How does a binder grip a surface where oily side chains sit among charged ones, across both helices and loops? That is the problem posed to a nanobody by this rubrerythrin diiron-binding domain-containing protein from Rhodospirillales. Every structure and binding outcome here is computed rather than measured.

Target sequence: MSRAPDYGAVKTSAELLSVARAMEERSAERYRELAEAFEASCNNPDTAEAFAELADIEERHAADFPASTGPRPETVPWGEDDPEIADPDAVHYLMYPWHAFDLALRHEQETLALFSALAEHSPHAEVRAEALRLVEREKGHIVTMQTRRDELPVPPDDWDDDDDDPNWEAGD

Starting nanobody: EVQLVESGGGLVQPGRSLTLSCAASGFSISYSAMGWYRQAPGKQRELVAAISGGNTKYADSVKGRFTISRDNAKNSIYLQMNSLRPEDTALYYCAARTILIGITYWGQGTQVTVSS

Predicted complex (target, then binder):
Amino acid sequence: MSRAPDYGAVKTSAELLSVARAMEERSAERYRELAEAFEASCNNPDTAEAFAELADIEERHAADFPASTGPRPETVPWGEDDPEIADPDAVHYLMYPWHAFDLALRHEQETLALFSALAEHSPHAEVRAEALRLVEREKGHIVTMQTRRDELPVPPDDWDDDDDDPNWEAGD
Amino acid sequence: EVQLVESGGGLVQPGRSLTLSCAASGFSISYSAMGWYRQAPGKQRELVAAISGGNTKYADSVKGRFTISRDNAKNSIYLQMNSLRPEDTALYYCAARTILIGITYWGQGTQVTVSS
């Protein structure tokens, strides 16, 4: 069964800001890793550039937080890691630039949902107040990511098809 | 908000087939590791099949009989279950692990019962 989040794990606004900054930093690192992976693959080098741009954006988002935030809490409400799902860090290697920004948009929407849940369910008033401010911040990020995605060509329906059927020319 | 909704479970005789479906909303499955887990009465939840990027993984007990697949246009994954056996009887769960945050979301489950 699903485990209920521990909304009391973050106890102060300073701790929440530390978590939020760390999430932005982790996302920047992950986007940088993806940019490097797509550069090496040569399948869609423009996608490598999109991930590099996303890494730069998330680095700037992290820098918007105070340089000295509070202590990191020992756990976060939403938990981390299920190692049994195979290769959980991989994205599809055939992704287009549109997909990089769509991934970023969905990430910002998920982050909004996490902070919204904290704003609703944290037992700590100052955490709820800070979570509401973070929700407004994430709404701005969502608009930015949606705008960037929508400026790019929509990928073809079969963008992720890498195991062509031998009879694909037969009018399937 | 993120939701995973399983369907397609039911009562079926041994040797028959079922297809389970899991519809996702609130995120794109293209950017997630997706999987099917099952839990039989009195047993721990176990991974049945997973799909991430271009890779799939199966539990040894289902290899050759079960196939996981993904339809990005419908934001759904499927589990084709062939040659069903009584030991496949379980509550089957859809799961998603997001790549950037690493949260695992779970569906409510759909029951598969293989019985004469």
């Amino acid at each position: 069964m699903s485990r209920a989040p521990d909304y009391g794990a973050v106890k102060t606004s300073a701790e929440l800001l530390s978590v939020a900054r760390a999430m932005e930093e982790r996302s920047a690192e992950r986007y940088r890793e993806l940019a490097e992976a797509f550069e090496a693959s040569c399948n869609n080098p423009d996608t490598a550039e999109a991930f590099a741009e996303l890494a730069d954006i998330e680095e700037r988002h992290a820098a918007d937080f105070p340089a000295s935030t509070g202590p990191r809490p020992e756990t976060v409400p939403w938990g981390e890691d299920d190692p049994e799902i195979a290769d959980p860090d991989a994205v599809h290697y055939l992704m287009y630039p549109w997909h990089a920004f769509d991934l970023a948009l969905r990430h910002e929407q998920e982050t909004l949902a996490l902070f919204s849940a904290l704003a609703e369910h944290s037992p700590h008033a100052e955490v709820r107040a800070e979570a509401l401010r973070l929700v407004e911040r994430e709404k701005g990020h969502i608009v930015t990511m949606q705008t960037r995605r929508d400026e790019l060509p929509v990928p073809p329906d079969d963008w992720d098809d890498d195991d062509d059927d031998p009879n694909w020319e037969a009018g399937d | 908000e993120v939701q995973l909704v399983e369907s397609g479970g039911g009562l079926v005789q041994p040797g028959r087939s079922l297809t389970l479906s899991c519809a996702a909303s609130g995120f794109s499955i293209s950017y997630s590791a997706m999987g099917w887990y099952r839990q039989a009465p009195g047993k721990q939840r176990e991974l049945v099949a997973a799909i991430s990027g271009g890779n799939t993984k199966y539990a040894d007990s289902v290899k050759g009989r079960f196939t996981i697949s993904r339809d990005n246009a419908k934001n759904s994954i499927y589990l084709q279950m062939n040659s069903l056996r009584p030991e496949d009887t379980a509550l089957y769960y859809c799961a998603a692990r997001t790549i950037l945050i690493g949260i695992t979301y779970w569906g409510q489950g759909t029951q598969v019962t293989v019985s004469s």

Numbering is sequential along each chain, not by an antibody scheme. Each trial modifies the reference, meaning the best design so far.

Problem: Where does the Y31D+Y105R variant land relative to the starting reference?

Solution: Below it in predicted binding. The swaps replace tyrosines in the binder's CDR1 and CDR3 loops with charged residues. Neither design can be placed reliably on the target, so contacts cannot explain the difference.

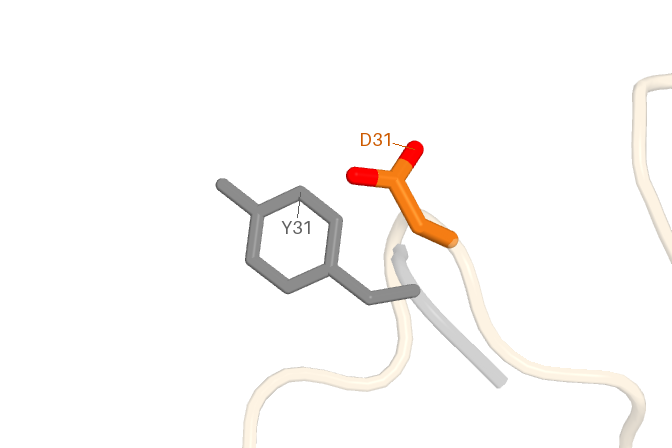
Y31D, with the old binder overlaid on the new pose; close-ups show old side chains gray, new ones orange and target residues blue, though none is near enough here. The close-ups each come from a single predicted structure, whose polar contacts are dashed; only those that persist from model to model count as bonds in the text.

Problem: Is binding lost with L100I?

Solution: No, predicted binding improves, and this becomes the reference. The placement was uncertain with leucine, but CDR3's Ile100 now nestles against the target's helical Ser27, Arg30, Tyr31, Leu103 and His107. The two side chains are isomers, so branching nearer the backbone may fit better or steady the loop.

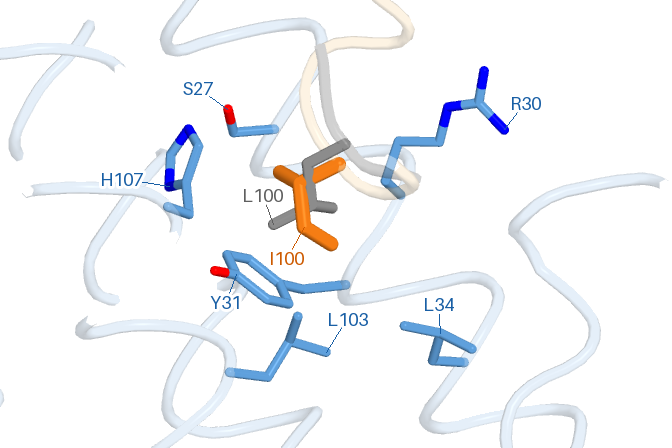
L100I among target Ser27, Arg30, Tyr31, Leu103 and His107.

Problem: Which way does affinity move with I99W+I100S?

Solution: Sharply downward, by prediction. Binder Ile99 lay against target Pro88 and Val91, and Ile100 against the helices, but the variant has no dependable placement. Added bulk at 99, lost hydrophobic surface at 100, or both could be responsible.

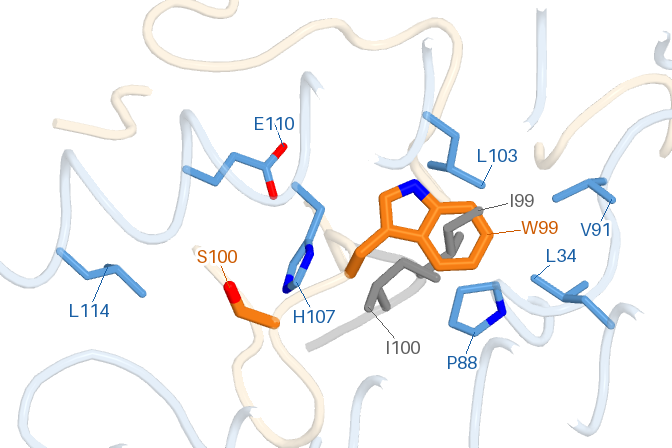
I99W+I100S overlaid on the earlier pose, near target Pro88, Val91, Leu103 and His107.

Problem: What's the verdict on I101L?

Solution: Favourable: predicted binding improves greatly, and the swap joins L100I in the reference. Binder Leu101 keeps isoleucine's contacts with target Met23 and His107 and also reaches Glu110. Binder Tyr37 and Ser52 gain hydrogen bonds to the target backbone at Glu84 and Asp87 respectively, and binder Thr98 gains one to target Glu110. A backbone bond between binder Gly53 and target Ala90 disappears. Moving the branch outward seems to let the whole nanobody seat better.

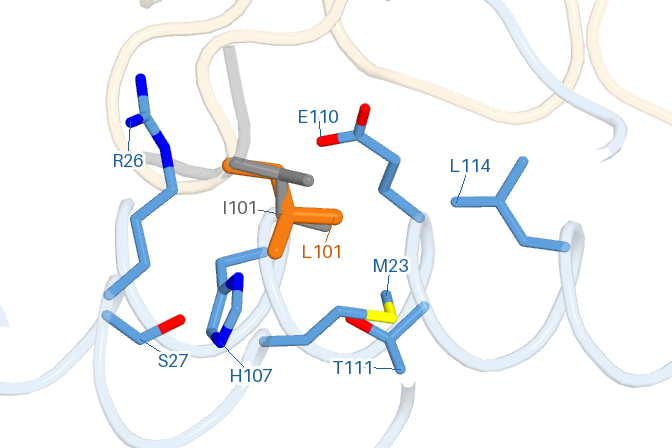
I101L beside target Met23, His107 and Glu110.

Problem: Does F27H weaken or strengthen association with the target?

Solution: It weakens the modelled association considerably. CDR1's Phe27 rests on target Glu110, which histidine only grazes, and the hydrogen bonds just gained by binder Tyr37, Ser52 and Thr98 vanish. The larger, nonpolar ring may support that seating.

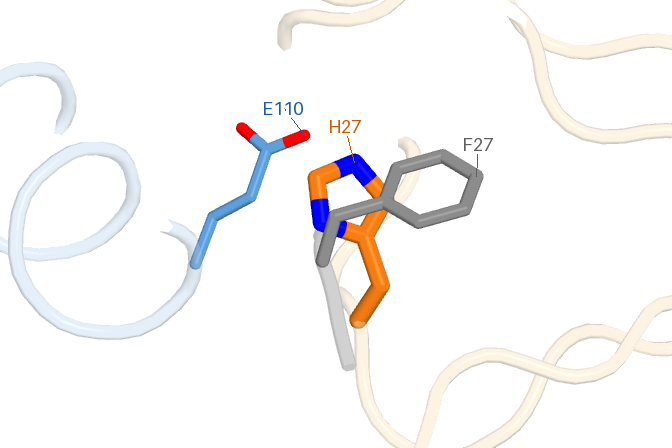
F27H beside target Glu110.

Problem: Is complex formation favoured or disfavoured by S52M+G54S?

Solution: Strongly disfavoured, in the prediction. In CDR2, Met52 trades serine's hydrogen bond to the target's Asp87 backbone for contact with Ala90, while position 54 makes no consistent contact either way. Binder Ala33 gains packing against target Ile85, but binder Gln108 loses its bond to target Ser2. Neither swap can be blamed alone.

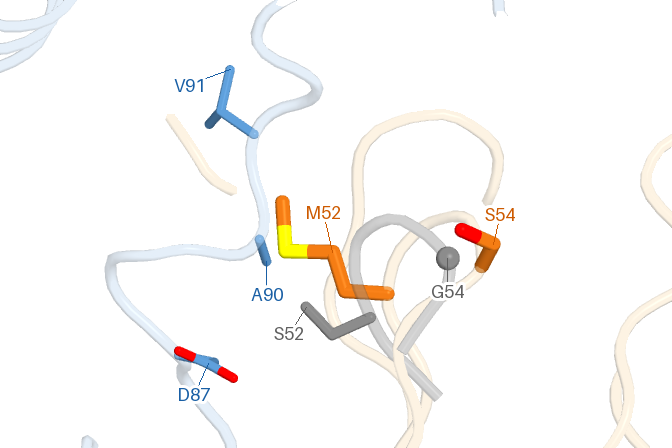
S52M+G54S near target Asp87, Ala90 and Val91.

Problem: Where does I100H land relative to the reference?

Solution: Far below it in computed binding. Isoleucine's seat among target Ser27, Arg30, Tyr31, Leu103 and His107 gives way to an uncertain pose. Since leucine also fares worse, this spot probably selects for shape as well as hydrophobicity.

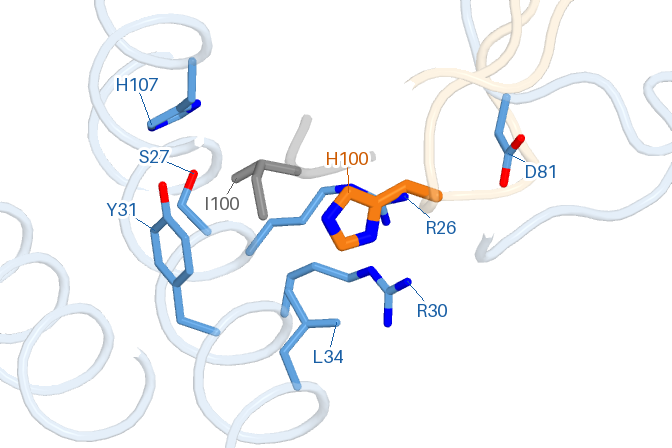
I100H overlaid on the earlier pose, among target Ser27, Arg30, Tyr31 and His107.

Problem: Is binding lost with Y31L?

Solution: Yes, predicted binding declines steeply. Binder Tyr31 contacts target Met95, Asp102, Leu103 and Arg106, hydrogen bonding to Asp102. Leucine retains only Leu103 and Arg106, and nearby binder Phe27 and Ser28 lose their packing too. Tyrosine's reach and hydroxyl likely help anchor CDR1.

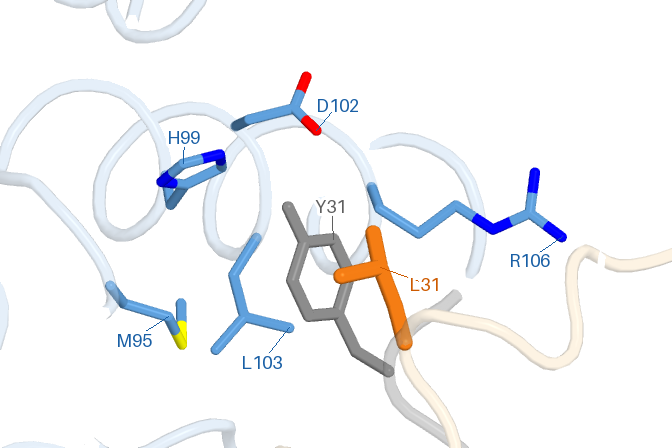
Y31L near target Met95, Asp102, Leu103 and Arg106.

Problem: In which direction does affinity move with I99D?

Solution: Far downward, as computed. In this reference, binder Ile99 lies against target Arg30, Asp89, Val91 and Leu103, with its backbone bonded to Arg30. Aspartate yields no trustworthy pose, perhaps because it brings negative charge beside the target's Asp89 and its hydrophobic neighbours.

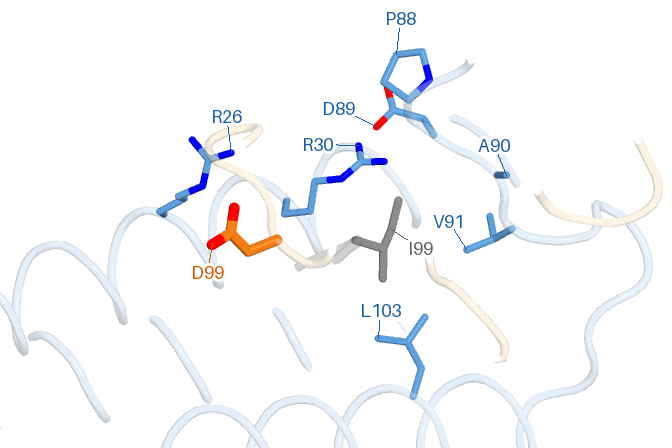
I99D overlaid on the earlier pose, near target Arg30, Asp89, Val91 and Leu103.

Problem: What's the verdict on Y105I?

Solution: Unfavourable, with much weaker predicted binding. CDR3's Tyr105 both leans on target Glu110 and hydrogen bonds to it. Isoleucine's side chain cannot make that bond, which may explain why the placement becomes uncertain.

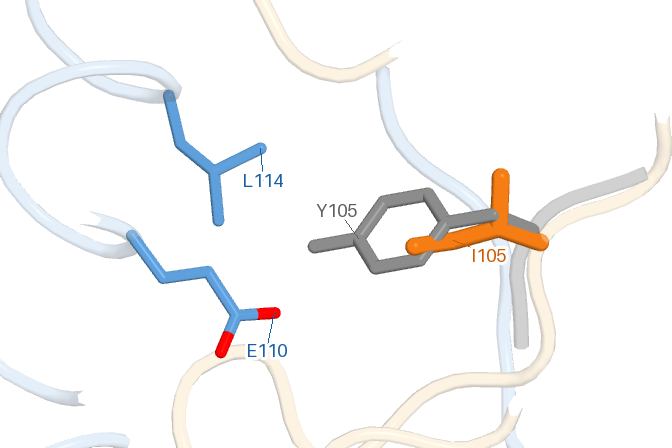
Y105I overlaid on the earlier pose, beside target Glu110 and Leu114.

Problem: Does A33H weaken or strengthen the association?

Solution: It weakens it greatly, by prediction. CDR1's Ala33 just brushes target Ile85, Ala86 and Asp87, whereas histidine presses against Ile85 and Ala90. Meanwhile binder Ser52, Ile100 and Leu101 lose their respective interactions with target Asp87, Arg30 and Glu110. Extra bulk here may lever other loops out of place.

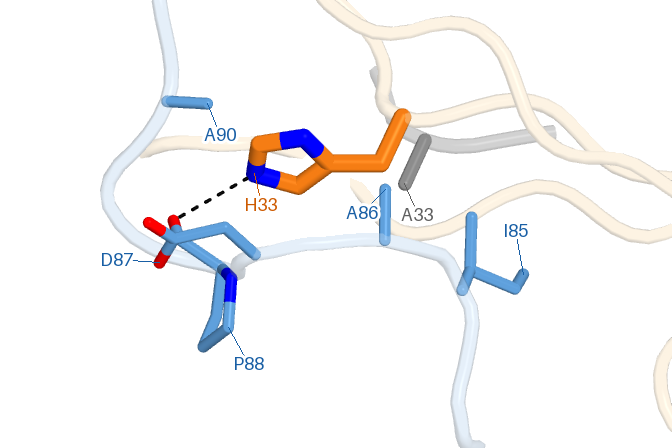
A33H beside target Ile85, Ala86, Asp87 and Ala90.

Problem: Does N55Y favour or disfavour complex formation?

Solution: It strongly disfavours the modelled complex. CDR2's Asn55 only skims target Asp87, yet tyrosine leaves the binder without a reliable position. So slight a contact explains little, though the ring may be too large.

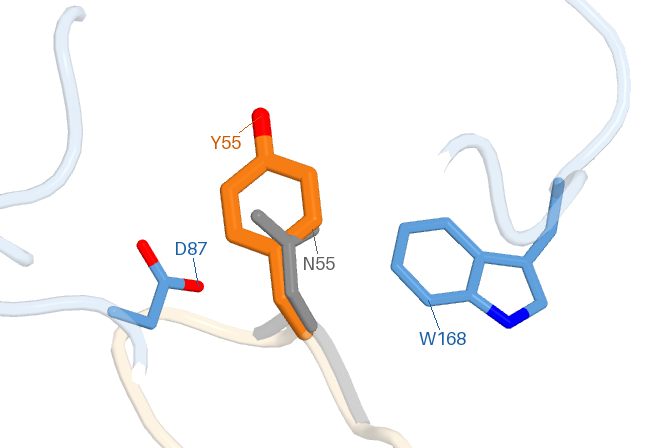
N55Y overlaid on the earlier pose, near target Asp87 and Trp168.

Problem: Where does T98N stand against the reference?

Solution: Far below it in predicted binding. CDR3's Thr98 sits against target Glu110 and hydrogen bonds to it, while asparagine gives no settled pose. Asparagine can donate hydrogen bonds too, so threonine's compact, branched geometry probably matters.

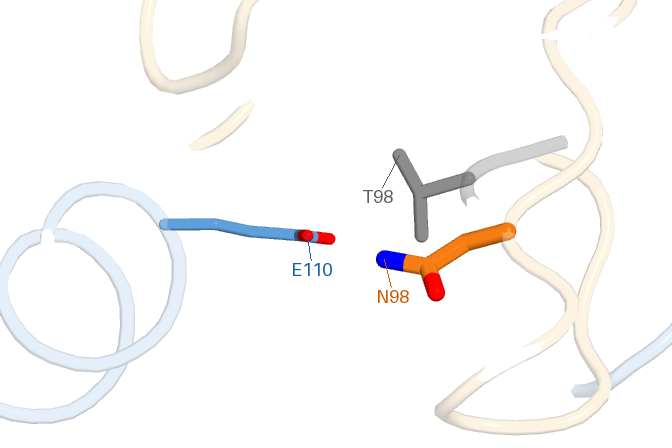
T98N overlaid on the earlier pose, beside target Glu110.

Problem: Is binding lost with N55S?

Solution: No, predicted binding is roughly preserved, and the reference keeps Asn55. Serine gives up the faint touch on target Asp87. Binder Ile100 and Gln108 lose interactions with target Arg30 and Ser2 respectively, and binder Arg97 nears the like-charged Arg30, all with little apparent cost. Position 55 seems to tolerate a small side chain better than a bulky one.

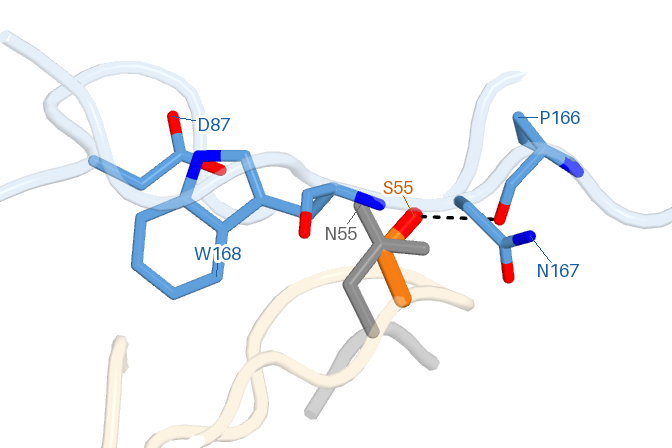
N55S near target Asp87, Pro166, Asn167 and Trp168.

Problem: Which way does affinity move with L101F+T104S?

Solution: Steeply downward, in the model. Binder Phe101 keeps target Met23 and His107 and adds Leu114 and a backbone bond to Arg26, but loses Glu110. Binder Ser104 keeps target Asp82 but loses Ile85, and binder Tyr105 stops packing against Glu110. These losses may outweigh the gains, though the swaps' effects cannot be separated.

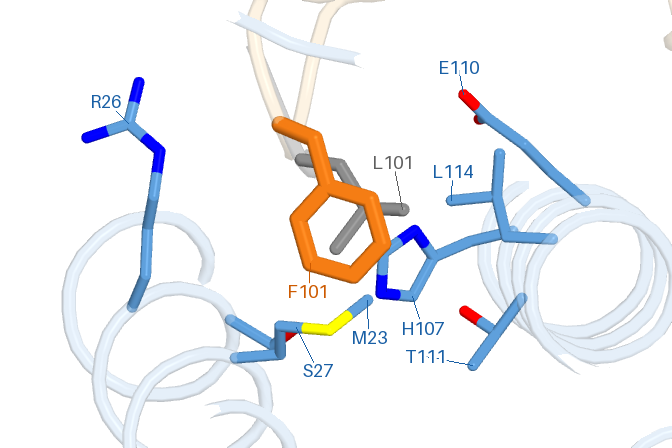
L101F among target Met23, Arg26, His107, Glu110 and Leu114.

Problem: What's the verdict on F27H+G53W?

Solution: Unfavourable, with far weaker computed binding. Binder position 27 loses target Glu110. In CDR2, Trp53 reaches target Val91 and His92, where glycine merely brushed Ala90. Binder Tyr37 and Ser52 rearrange their hydrogen bonds, and binder Leu101 also parts from Glu110. F27H alone already fares badly, so tryptophan's own effect is unclear.

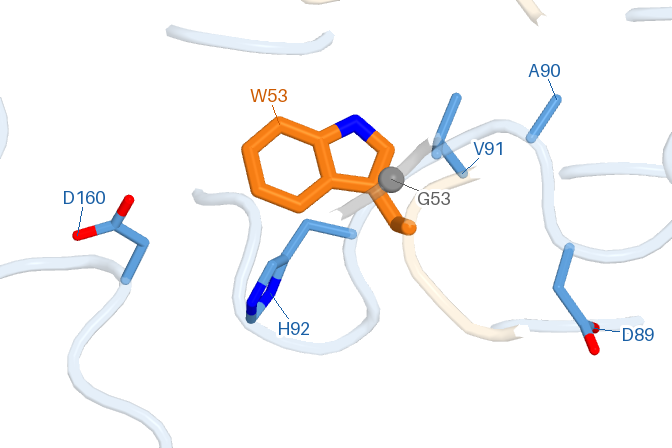
G53W near target Ala90, Val91 and His92.

Problem: Does S32A+R97K weaken or strengthen the association?

Solution: It strengthens the predicted association, and both swaps enter the reference. CDR1's Ala32 lightly touches target Ala90, where serine had no regular partner. CDR3's Lys97 lies against target Ile85, giving up arginine's contact with Pro88 and salt bridge to Asp89. Binder Ile99 gains target Ala90 but loses its backbone bond to Arg30. Binder Tyr31 loses target Met95, and binder Ser52 its bond to target Asp87. Better nonpolar packing along this target loop may offset the losses, but neither swap earns the credit alone.

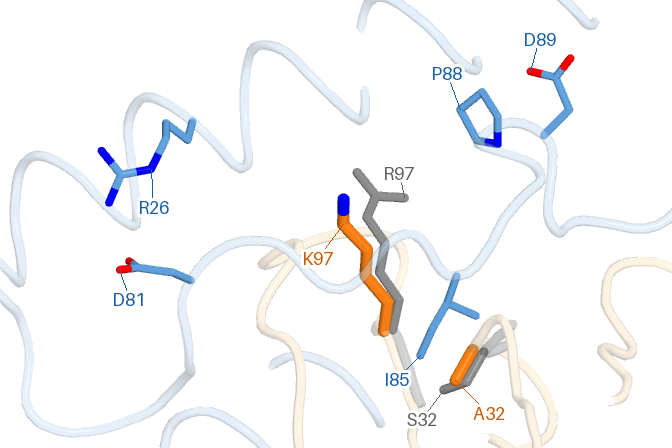
S32A+R97K with target Ile85, Pro88 and Asp89.

The best design overall carries S32A+R97K+L100I+I101L. Its interface is confidently modelled, and its predicted binding is far better than the start's.

Final sequence: EVQLVESGGGLVQPGRSLTLSCAASGFSISYAAMGWYRQAPGKQRELVAAISGGNTKYADSVKGRFTISRDNAKNSIYLQMNSLRPEDTALYYCAAKTIILGITYWGQGTQVTVSS

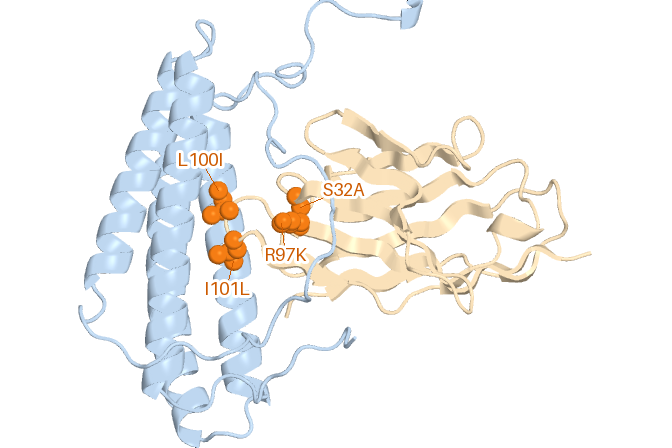
The final complex, with the target pale blue, the binder pale orange and side chains changed from the start as orange spheres.

What does this target want from a binder? The predictions favour a precisely shaped hydrophobic CDR3, with Ile99, Ile100 and Leu101 covering the patch around target Met23, Leu103 and His107. They favour hydroxyl donors at binder Thr98 and Tyr105 for target Glu110, with binder Phe27 alongside, and binder Tyr31 reaching target Asp102. The target loop from Glu84 to Ala90 suits the binder's hydrogen-bonding framework Tyr37 and the pairing of Ala32 with Lys97.

The predictions argue against charged or polar side chains at binder positions 99 and 100, bulk at 33 or 55, and giving up the contacts around target Glu110. Even exchanging leucine and isoleucine matters here, and a new local contact can come at the expense of others across the interface.